Scientist: This site on a CRAL-TRIO domain-containing protein from Chloroflexota mixes greasy helical side chains with positively charged arginines. How does a minibinder cover the hydrophobic surface while accommodating those charges?

The target sequence is MGLSVDWGNIEETFIVVKLDLRWSYDDYQQAIALVLQGIRSKNHPVDVIIDVRKAMSNPPNLIGICRDAITKFSHFDTRIVVISNSLFWQTLYSTVQRMMPNMVVDICFTASVDESYTLIEEAQERRRHNHDNNNMARLN

The starting binder is SEYIPASRFGSPENLVDELREDLEDALDARGIEVSDDEMEDAVDELRPPALLVFATGGFTEDDKRDFVDSIVERLR

This is the structural model for those sequences.
């Protein structure tokens, strides 16, 4: 398979997808199924890092793949962090997003692996803060 | 929706021209009038999608329509 899907930590709070040099539409279909299964398998939010830095040969209909991914992720409390060395992936996303104004996805772009972990932690800390505030409100 | 290979348009400039015609038709159908400057800005907004279609290999008829409609909604 021209990509990998793995848990990013022992706590299983985020998934790491890494695109290889060449990847196919079938690889995407298998990856998105595994990612969504991982998200649905937990009773807590699961975030995703997508490392696209090695991808040099993308499948045809990448616009359609992007639309499909936006649609599927819009149903979950999931932050997506894309690790990219170029503006291509951000441009793909922003262009496709304009065609889908009613689909909200929490997505960030970075060139840094270390920043990607920071962005994931920020989302997880925000959720812990909101949970704690709700518990304090109930006690009052 | 039917997939359209980028090669069908020949060049990004040809695709921009086709999208401009679609945009003009959509604006006329809705009675929306825009200045020459607003139209030039809208055509500039069509260039990134057109380049993306060529960089990714193509798009669908629904994608083509939705790109145009997204600009129409901004100009409304």
């Amino acid at each position: 398979m021209g990509l990998s899907v793995d848990w990013g930590n022992i706590e299983e709070t985020f998934i790491v997808v890494k695109l290889d040099l060449r990847w196919s539409y079938d690889d995407y279909q298998q990856a998105i199924a595994l990612v969504l299964q991982g998200i649905r398998s937990k009773n807590h939010p699961v975030d995703v890092i997508i490392d696209v830095r090695k991808a040099m040969s993308n499948p045809p209909n990448l616009i359609g793949i992007c639309r499909d991914a936006i649609t599927k992720f819009s149903h979950f409390d999931t932050r997506i962090v894309v690790i990219s060395n170029s503006l291509f992936w951000q441009t793909l996303y922003s262009t496709v997003q304009r065609m889908m104004p009613n689909m909200v996805v929490d997505i960030c772009f970075t060139a840094s692996v270390d920043e990607s972990y920071t962005l994931i932690e920020e989302a997880q800390e925000r959720r812990r803060h909101n949970h704690d505030n709700n518990n304090m409100a109930r006690l009052n | 929706s039917e997939y359209i290979p980028a090669s069908r348009f020949g060049s990004p400039e040809n695709l921009v021209d086709e999208l401009r015609e679609d945009l003009e038709d959509a604006l006329d159908a809705r009675g929306i009038e825009v200045s020459d400057d607003e139209m030039e800005d809208a055509v500039d907004e069509l260039r990134p999608p057109a380049l993306l279609v060529f960089a990714t290999g193509g798009f669908t008829e629904d994608d083509k329509r939705d790109f145009v409609d997204s600009i129409v909604e901004r100009l409304r």

Colleague: All structures and outcomes here are computational predictions, untested by experiment. Initially, the binder's second helix sets Pro49 against target Thr95, Leu52 against target Ile63, Leu92 and Thr95, and Thr56 against target Leu62 and Phe88. On its third helix, Asp63 and Asp66 form salt bridges with target Arg67, while Phe67 covers target Thr95 and Met99.

Scientist: The first trial combines Tyr3Met, in the binder's first strand, with Glu45Ala, in its second helix. What happens?

Colleague: Predicted affinity is far lower. Binder Tyr3 rests against target Asn61 and binder Glu45 grazes target Arg98, but the mutant cannot be placed reliably. The two mutations' effects are not separable here, and the start remains the running best.

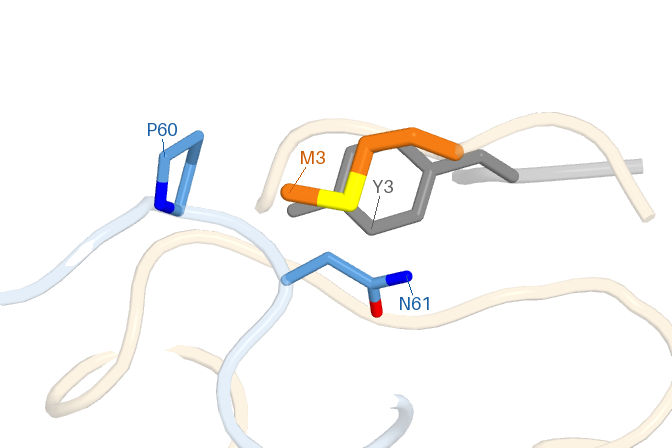
Tyr3Met beside target Pro60 and Asn61, with the old side chain gray, the new one orange and target residues blue. These views use one predicted model apiece and draw its polar contacts as dashes; a bond that most other predictions lack is treated as absent in the text.

Scientist: What about Glu45Val alone?

Colleague: It is far inferior by the score. The light contact with target Arg98 gives way to an uncertain binding arrangement. Losing a negative charge near arginine may matter, as may valine's poor fit to helices.

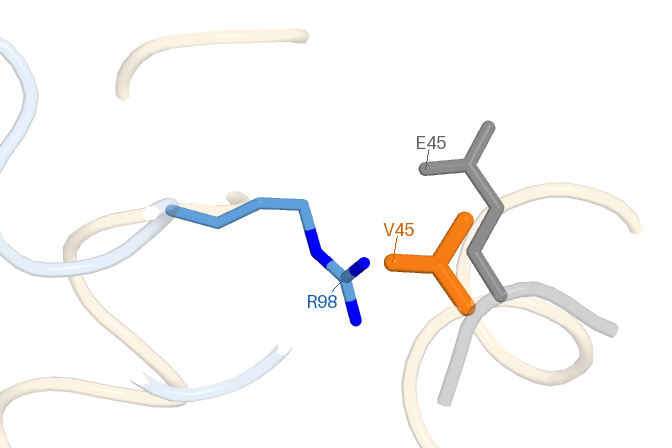
Glu45Val beside target Arg98.

Scientist: And Gly58Ser, in the second strand?

Colleague: Predicted affinity is much lower. The glycine only brushes target Ile63, yet serine leaves no dependable pose. Perhaps this position needs glycine's small size or backbone freedom.

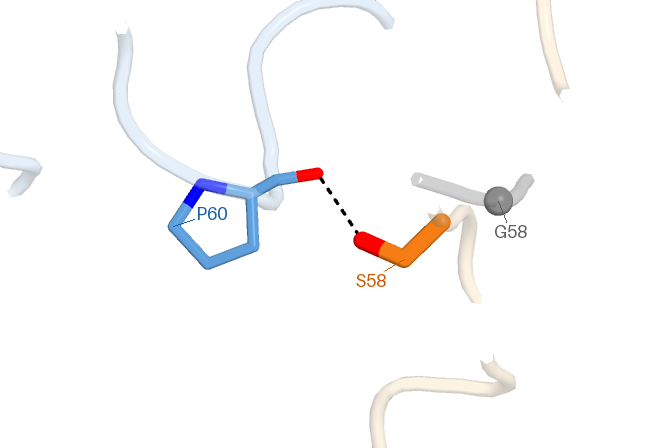
Gly58Ser with target Pro60.

Scientist: How does Tyr3Glu fare with Asp66Asn?

Colleague: By the score, the pair is far inferior, and its placement is unresolved. It removes both the ring beside target Asn61 and a charge paired with target Arg67, so either loss could be responsible.

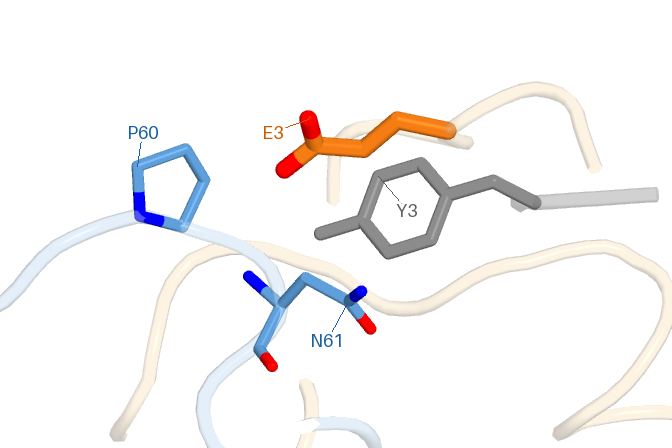
Tyr3Glu near target Pro60 and Asn61.

Scientist: What does Pro49His do in the second helix?

Colleague: It lowers predicted affinity. Both proline and histidine lie against target Thr95, so the contacts don't explain the difference.

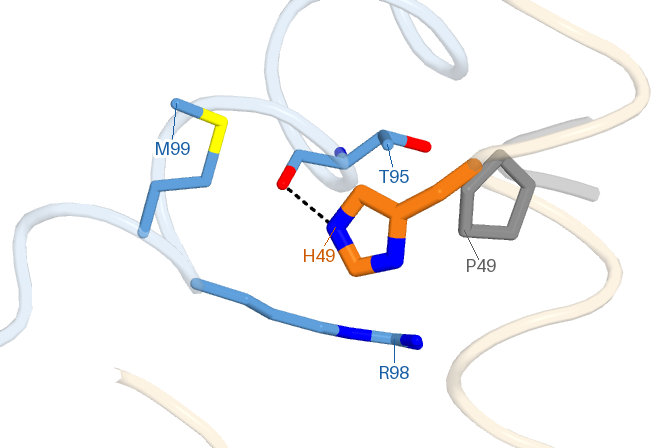
Pro49His with target Thr95, Arg98 and Met99.

Scientist: And Val53Ala, a turn farther along?

Colleague: That mutation is inferior by the score. Either side chain just grazes target Ile63, though binder Phe59 now settles against that residue. Valine's bulk may support the local packing in a way this new contact cannot replace.

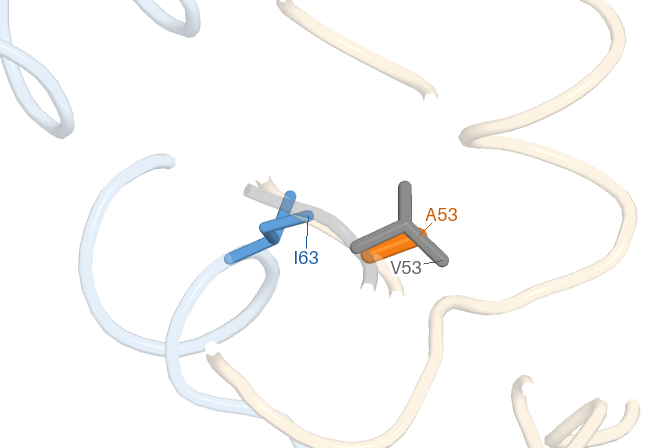
Val53Ala beside target Ile63.

Scientist: Suppose the second strand takes Gly58Phe and Phe59Ile together.

Colleague: Predicted affinity is far lower. Both original residues skim target Ile63, while the mutant has no trustworthy placement. Crowding at binder position 58 would fit the serine result too, but Phe59Ile may contribute.

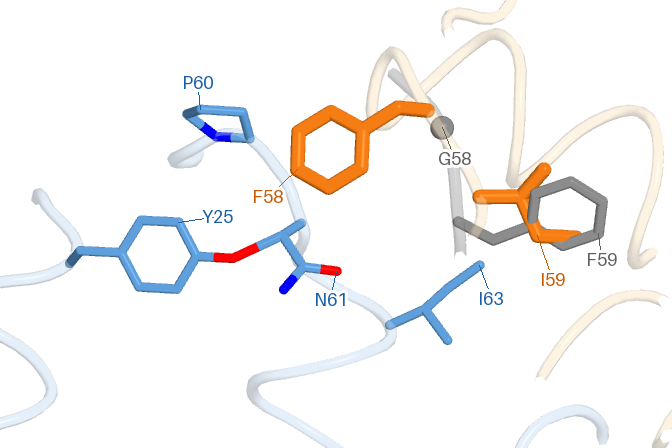
Gly58Phe and Phe59Ile with target Tyr25, Pro60, Asn61 and Ile63.

Scientist: What about Asp66Glu with Ser70Ala, both in the third helix?

Colleague: The combination is inferior by the score. Binder Glu66 keeps the charge but loses aspartate's salt bridge to target Arg67 and most of its contact with target Met99, which binder Ala70 now meets. Binder Tyr3 trades packing against target Asn61 for a hydrogen bond to the backbone of target Pro60. The acid's length may matter, although this trial doesn't isolate it.

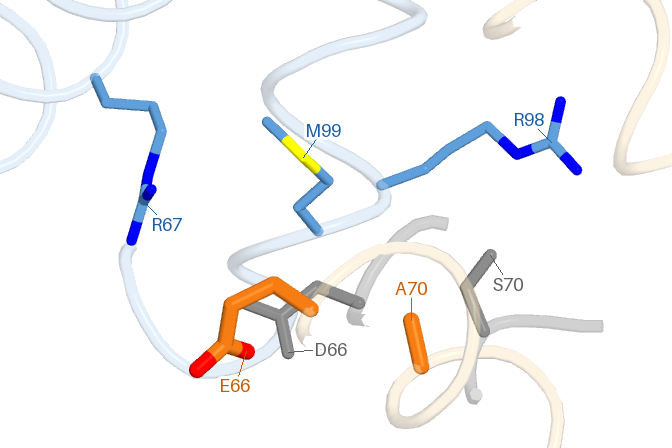
Asp66Glu and Ser70Ala with target Arg67, Arg98 and Met99.

Scientist: How does Phe67Tyr, on that same helix, compare?

Colleague: Predicted affinity is higher, making this the running best. Tyrosine keeps the ring contacts with target Thr95 and Met99 and adds packing and a hydrogen bond to target Arg98. A ring with a polar tip plausibly suits this boundary between greasy and charged surface. Binder Ser70 also gains a hydrogen bond to that arginine. The gains apparently outweigh binder Pro49 losing its packing against target Thr95 and binder Arg74 bringing a like charge near target Arg98.

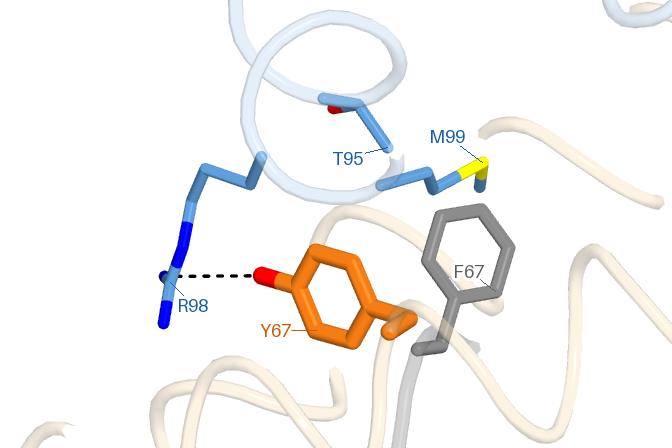
Phe67Tyr with target Thr95, Arg98 and Met99.

Scientist: With Tyr67 carried forward, what do Leu52Gln and Ile71Pro do?

Colleague: The result is far inferior by the score, with no reliable pose. Glutamine puts a polar amide where leucine meets target Ile63, Leu92 and Thr95. Binder Ile71 hardly touches target Arg98, but proline could disrupt the third helix. Either might explain the loss.

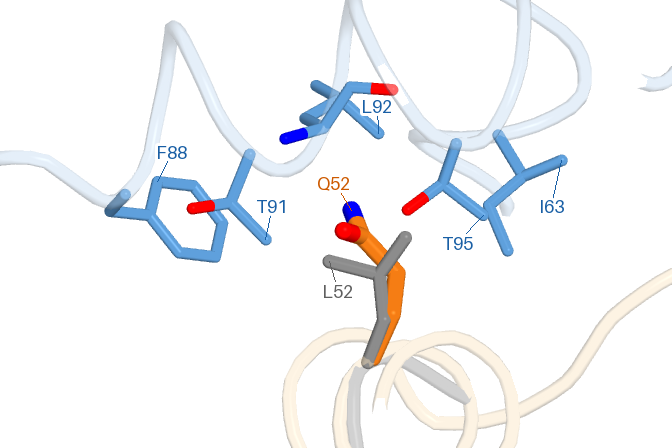
Leu52Gln, overlaid on the earlier design's pose, with target Ile63, Phe88, Thr91, Leu92 and Thr95.

Scientist: And Glu45Met?

Colleague: Predicted affinity is much lower. In the running best, binder Glu45 forms a salt bridge with target Arg98, whereas methionine finds no lasting contact. Binder Ser70 also loses its hold on that arginine, and binder Asp63 its packing against target Met99. Since methionine suits helices, lost charge is the likelier explanation shared with valine.

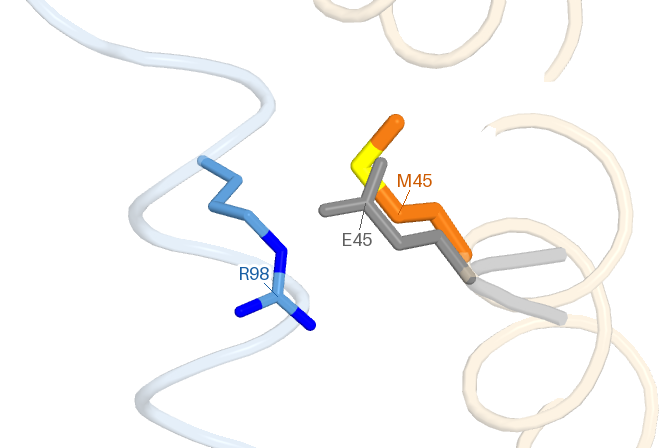
Glu45Met beside target Arg98.

Scientist: What comes of pairing Tyr3Gln with Ser70Glu?

Colleague: This pair is far inferior by the score. The original side chains meet target Asn61 and Arg98, respectively, but the mutant's placement is too uncertain to say what replaces those contacts or which mutation matters.

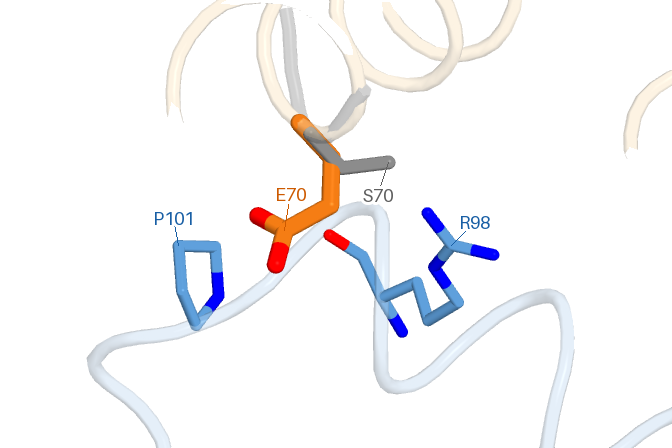
Ser70Glu, overlaid on the earlier design's pose, with target Arg98 and Pro101.

Scientist: How about Ile71Asn by itself?

Colleague: It gives far lower predicted affinity. Both residues only skim target Arg98, but neighboring binder Ser70 loses its hydrogen bond and packing there. Isoleucine may help hold the third helix in position.

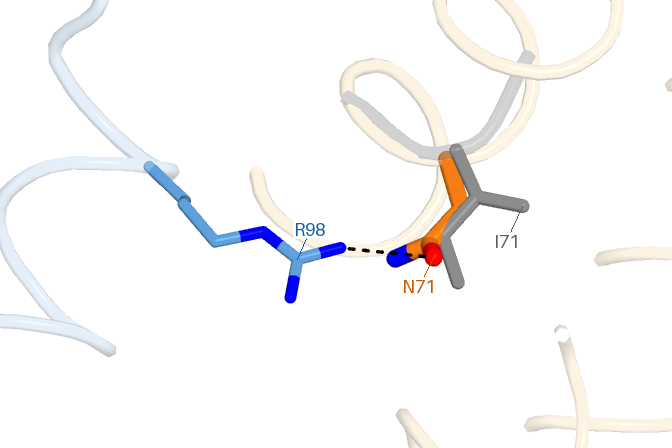
Ile71Asn near target Arg98.

Scientist: What does Tyr67Glu do?

Colleague: By the score it is far inferior, and no convincing pose emerges. Glutamate could complement target Arg98, but presumably cannot replace a ring spanning that residue and target Thr95 and Met99.

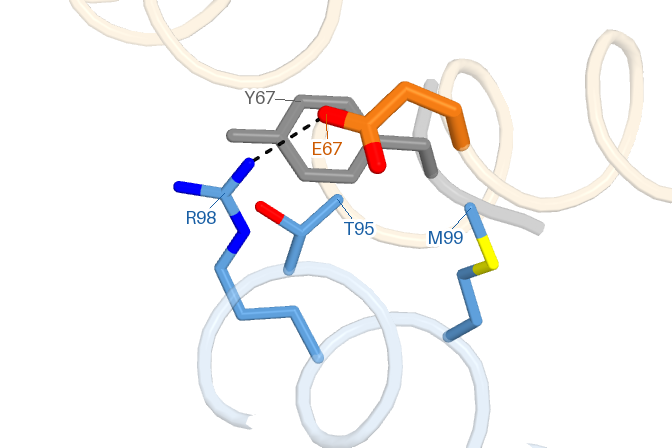
Tyr67Glu with target Thr95, Arg98 and Met99.

Scientist: And Leu52Ile together with Ser70Glu?

Colleague: That design is superior by the score and becomes the running best. Binder Ile52, branching closer to the backbone, keeps target Ile63 and Leu92 and exchanges target Thr95 for Phe88 and Thr91. Binder Glu70 replaces serine's hydrogen bond with a salt bridge to target Arg98, still lies against it, and reaches target Pro101. Shape, charge or both may help. Glu70 is evidently tolerated here, which casts suspicion on Tyr3Gln in the earlier pair.

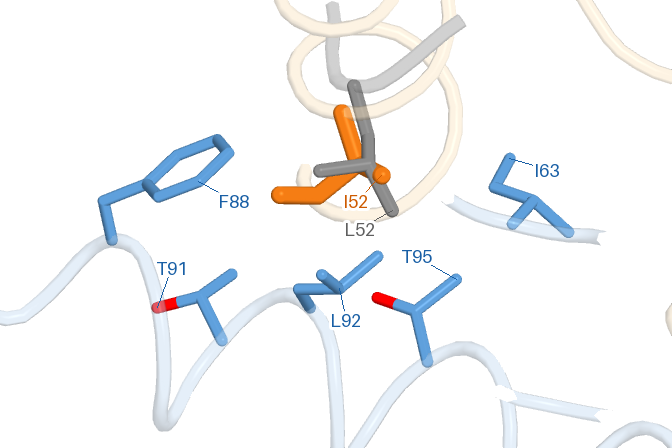
Leu52Ile among target Ile63, Phe88, Thr91, Leu92 and Thr95.

Scientist: With Ile52, Tyr67 and Glu70 in the binder, what follows from Gly58Phe and Asp63Ser?

Colleague: Predicted affinity is far lower, and the binding arrangement is uncertain. Serine removes the charge paired with target Arg67, at a position also touching target Met99. Phenylalanine adds bulk near target Ile63, and either change could be costly.

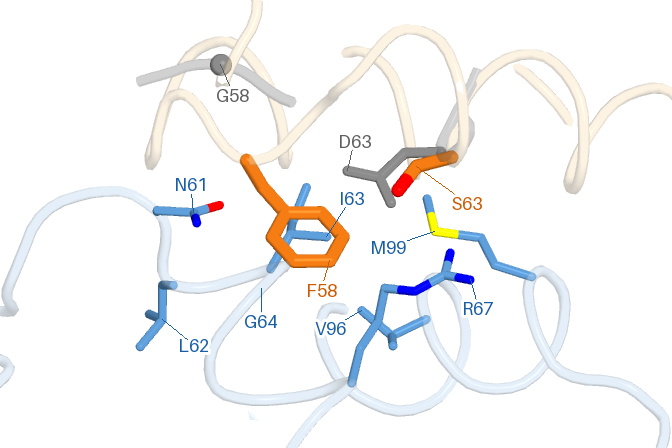
Gly58Phe and Asp63Ser, overlaid on the earlier design's pose, with target residues including Ile63, Arg67 and Met99.

Scientist: What about Tyr3His alone?

Colleague: It is inferior by the score. Tyrosine lies against target Asn61, while histidine scarcely reaches it, suggesting that the larger ring covers this loop better.

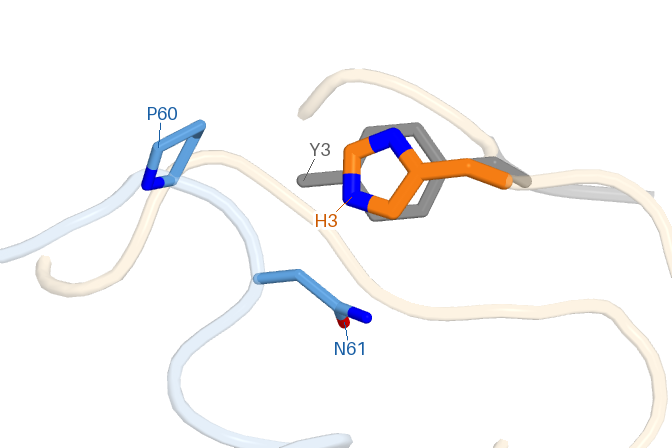
Tyr3His beside target Pro60 and Asn61.

Scientist: How does Tyr67Glu fare in this running best?

Colleague: Predicted affinity is again much lower. Glutamate does form a salt bridge with target Arg98, binder Glu45 gains a backbone hydrogen bond with that residue, and binder Pro49 regains target Thr95. Those additions apparently cannot repay the loss of tyrosine's broad packing.

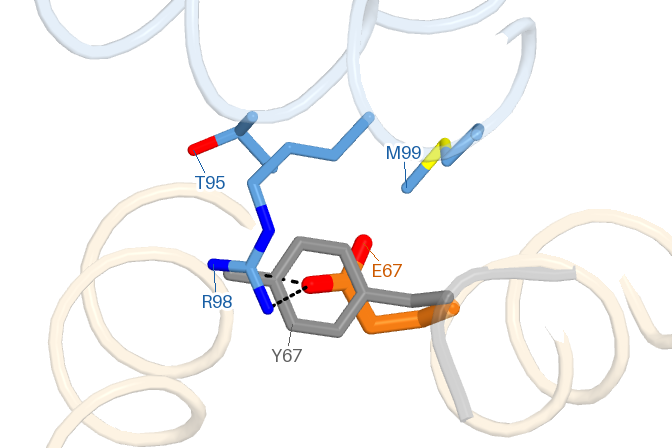
Tyr67Glu near target Thr95, Arg98 and Met99.

Scientist: And Glu45Asp with Tyr67His?

Colleague: The pair is far inferior by the score. The shorter acid loses the salt bridge to target Arg98. Histidine keeps only target Met99 among tyrosine's partners, although binder Pro49 again meets target Thr95. Reduced reach at either position could account for it.

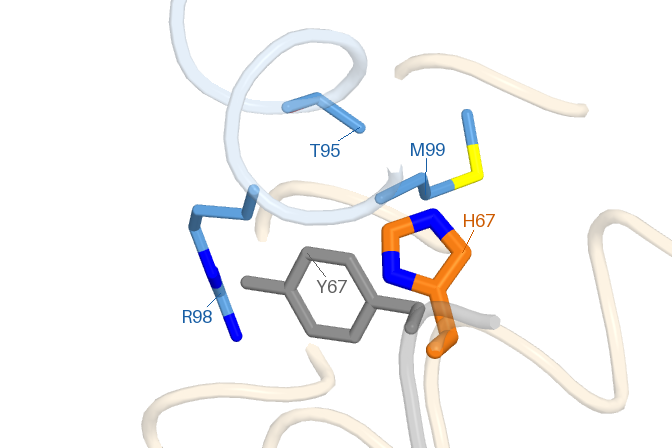
Tyr67His with target Thr95, Arg98 and Met99.

Scientist: Which design is best overall?

Colleague: The one carrying Leu52Ile, Phe67Tyr and Ser70Glu. It is far superior to the start by the score, and its interface is predicted with confidence.

Its sequence is SEYIPASRFGSPENLVDELREDLEDALDARGIEVSDDEMEDAVDELRPPALIVFATGGFTEDDKRDYVDEIVERLR

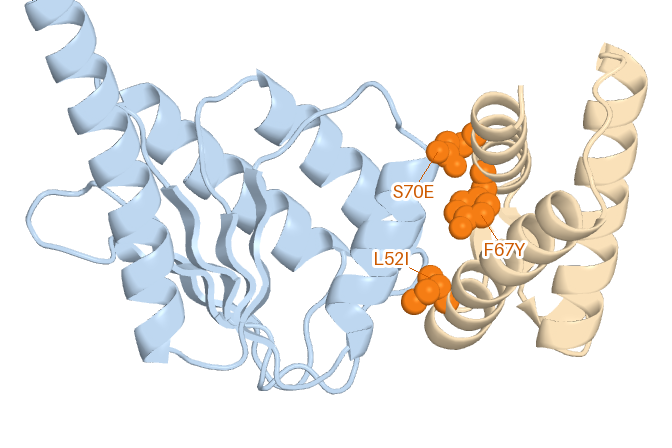
The final complex, with the target pale blue, the binder pale orange and side chains that differ from the start as orange spheres.

Scientist: So what does this target want from a binder?

Colleague: The predictions favor hydrophobic packing bordered by acids. Binder Ile52 and Thr56 cover the patch around target Leu62, Ile63, Phe88 and Leu92. Binder Asp63 and Asp66 pair with target Arg67, while binder Glu45 and Glu70 pair with target Arg98. Binder Tyr67, the only gain isolated by a single mutation, joins ring packing against target Thr95 and Met99 to a hydrogen bond with target Arg98.

They also favor keeping binder Tyr3 against target Asn61 and retaining binder Pro49, Val53, Gly58 and Ile71 despite their sparse contacts. They disfavor removing the charge at binder position 45 or trading the ring at 67 for an acid, even one that makes a salt bridge. Less certainly, because the mutations come in pairs, they argue against a polar residue at binder position 52, proline at 71, and altering the aspartates at 63 and 66.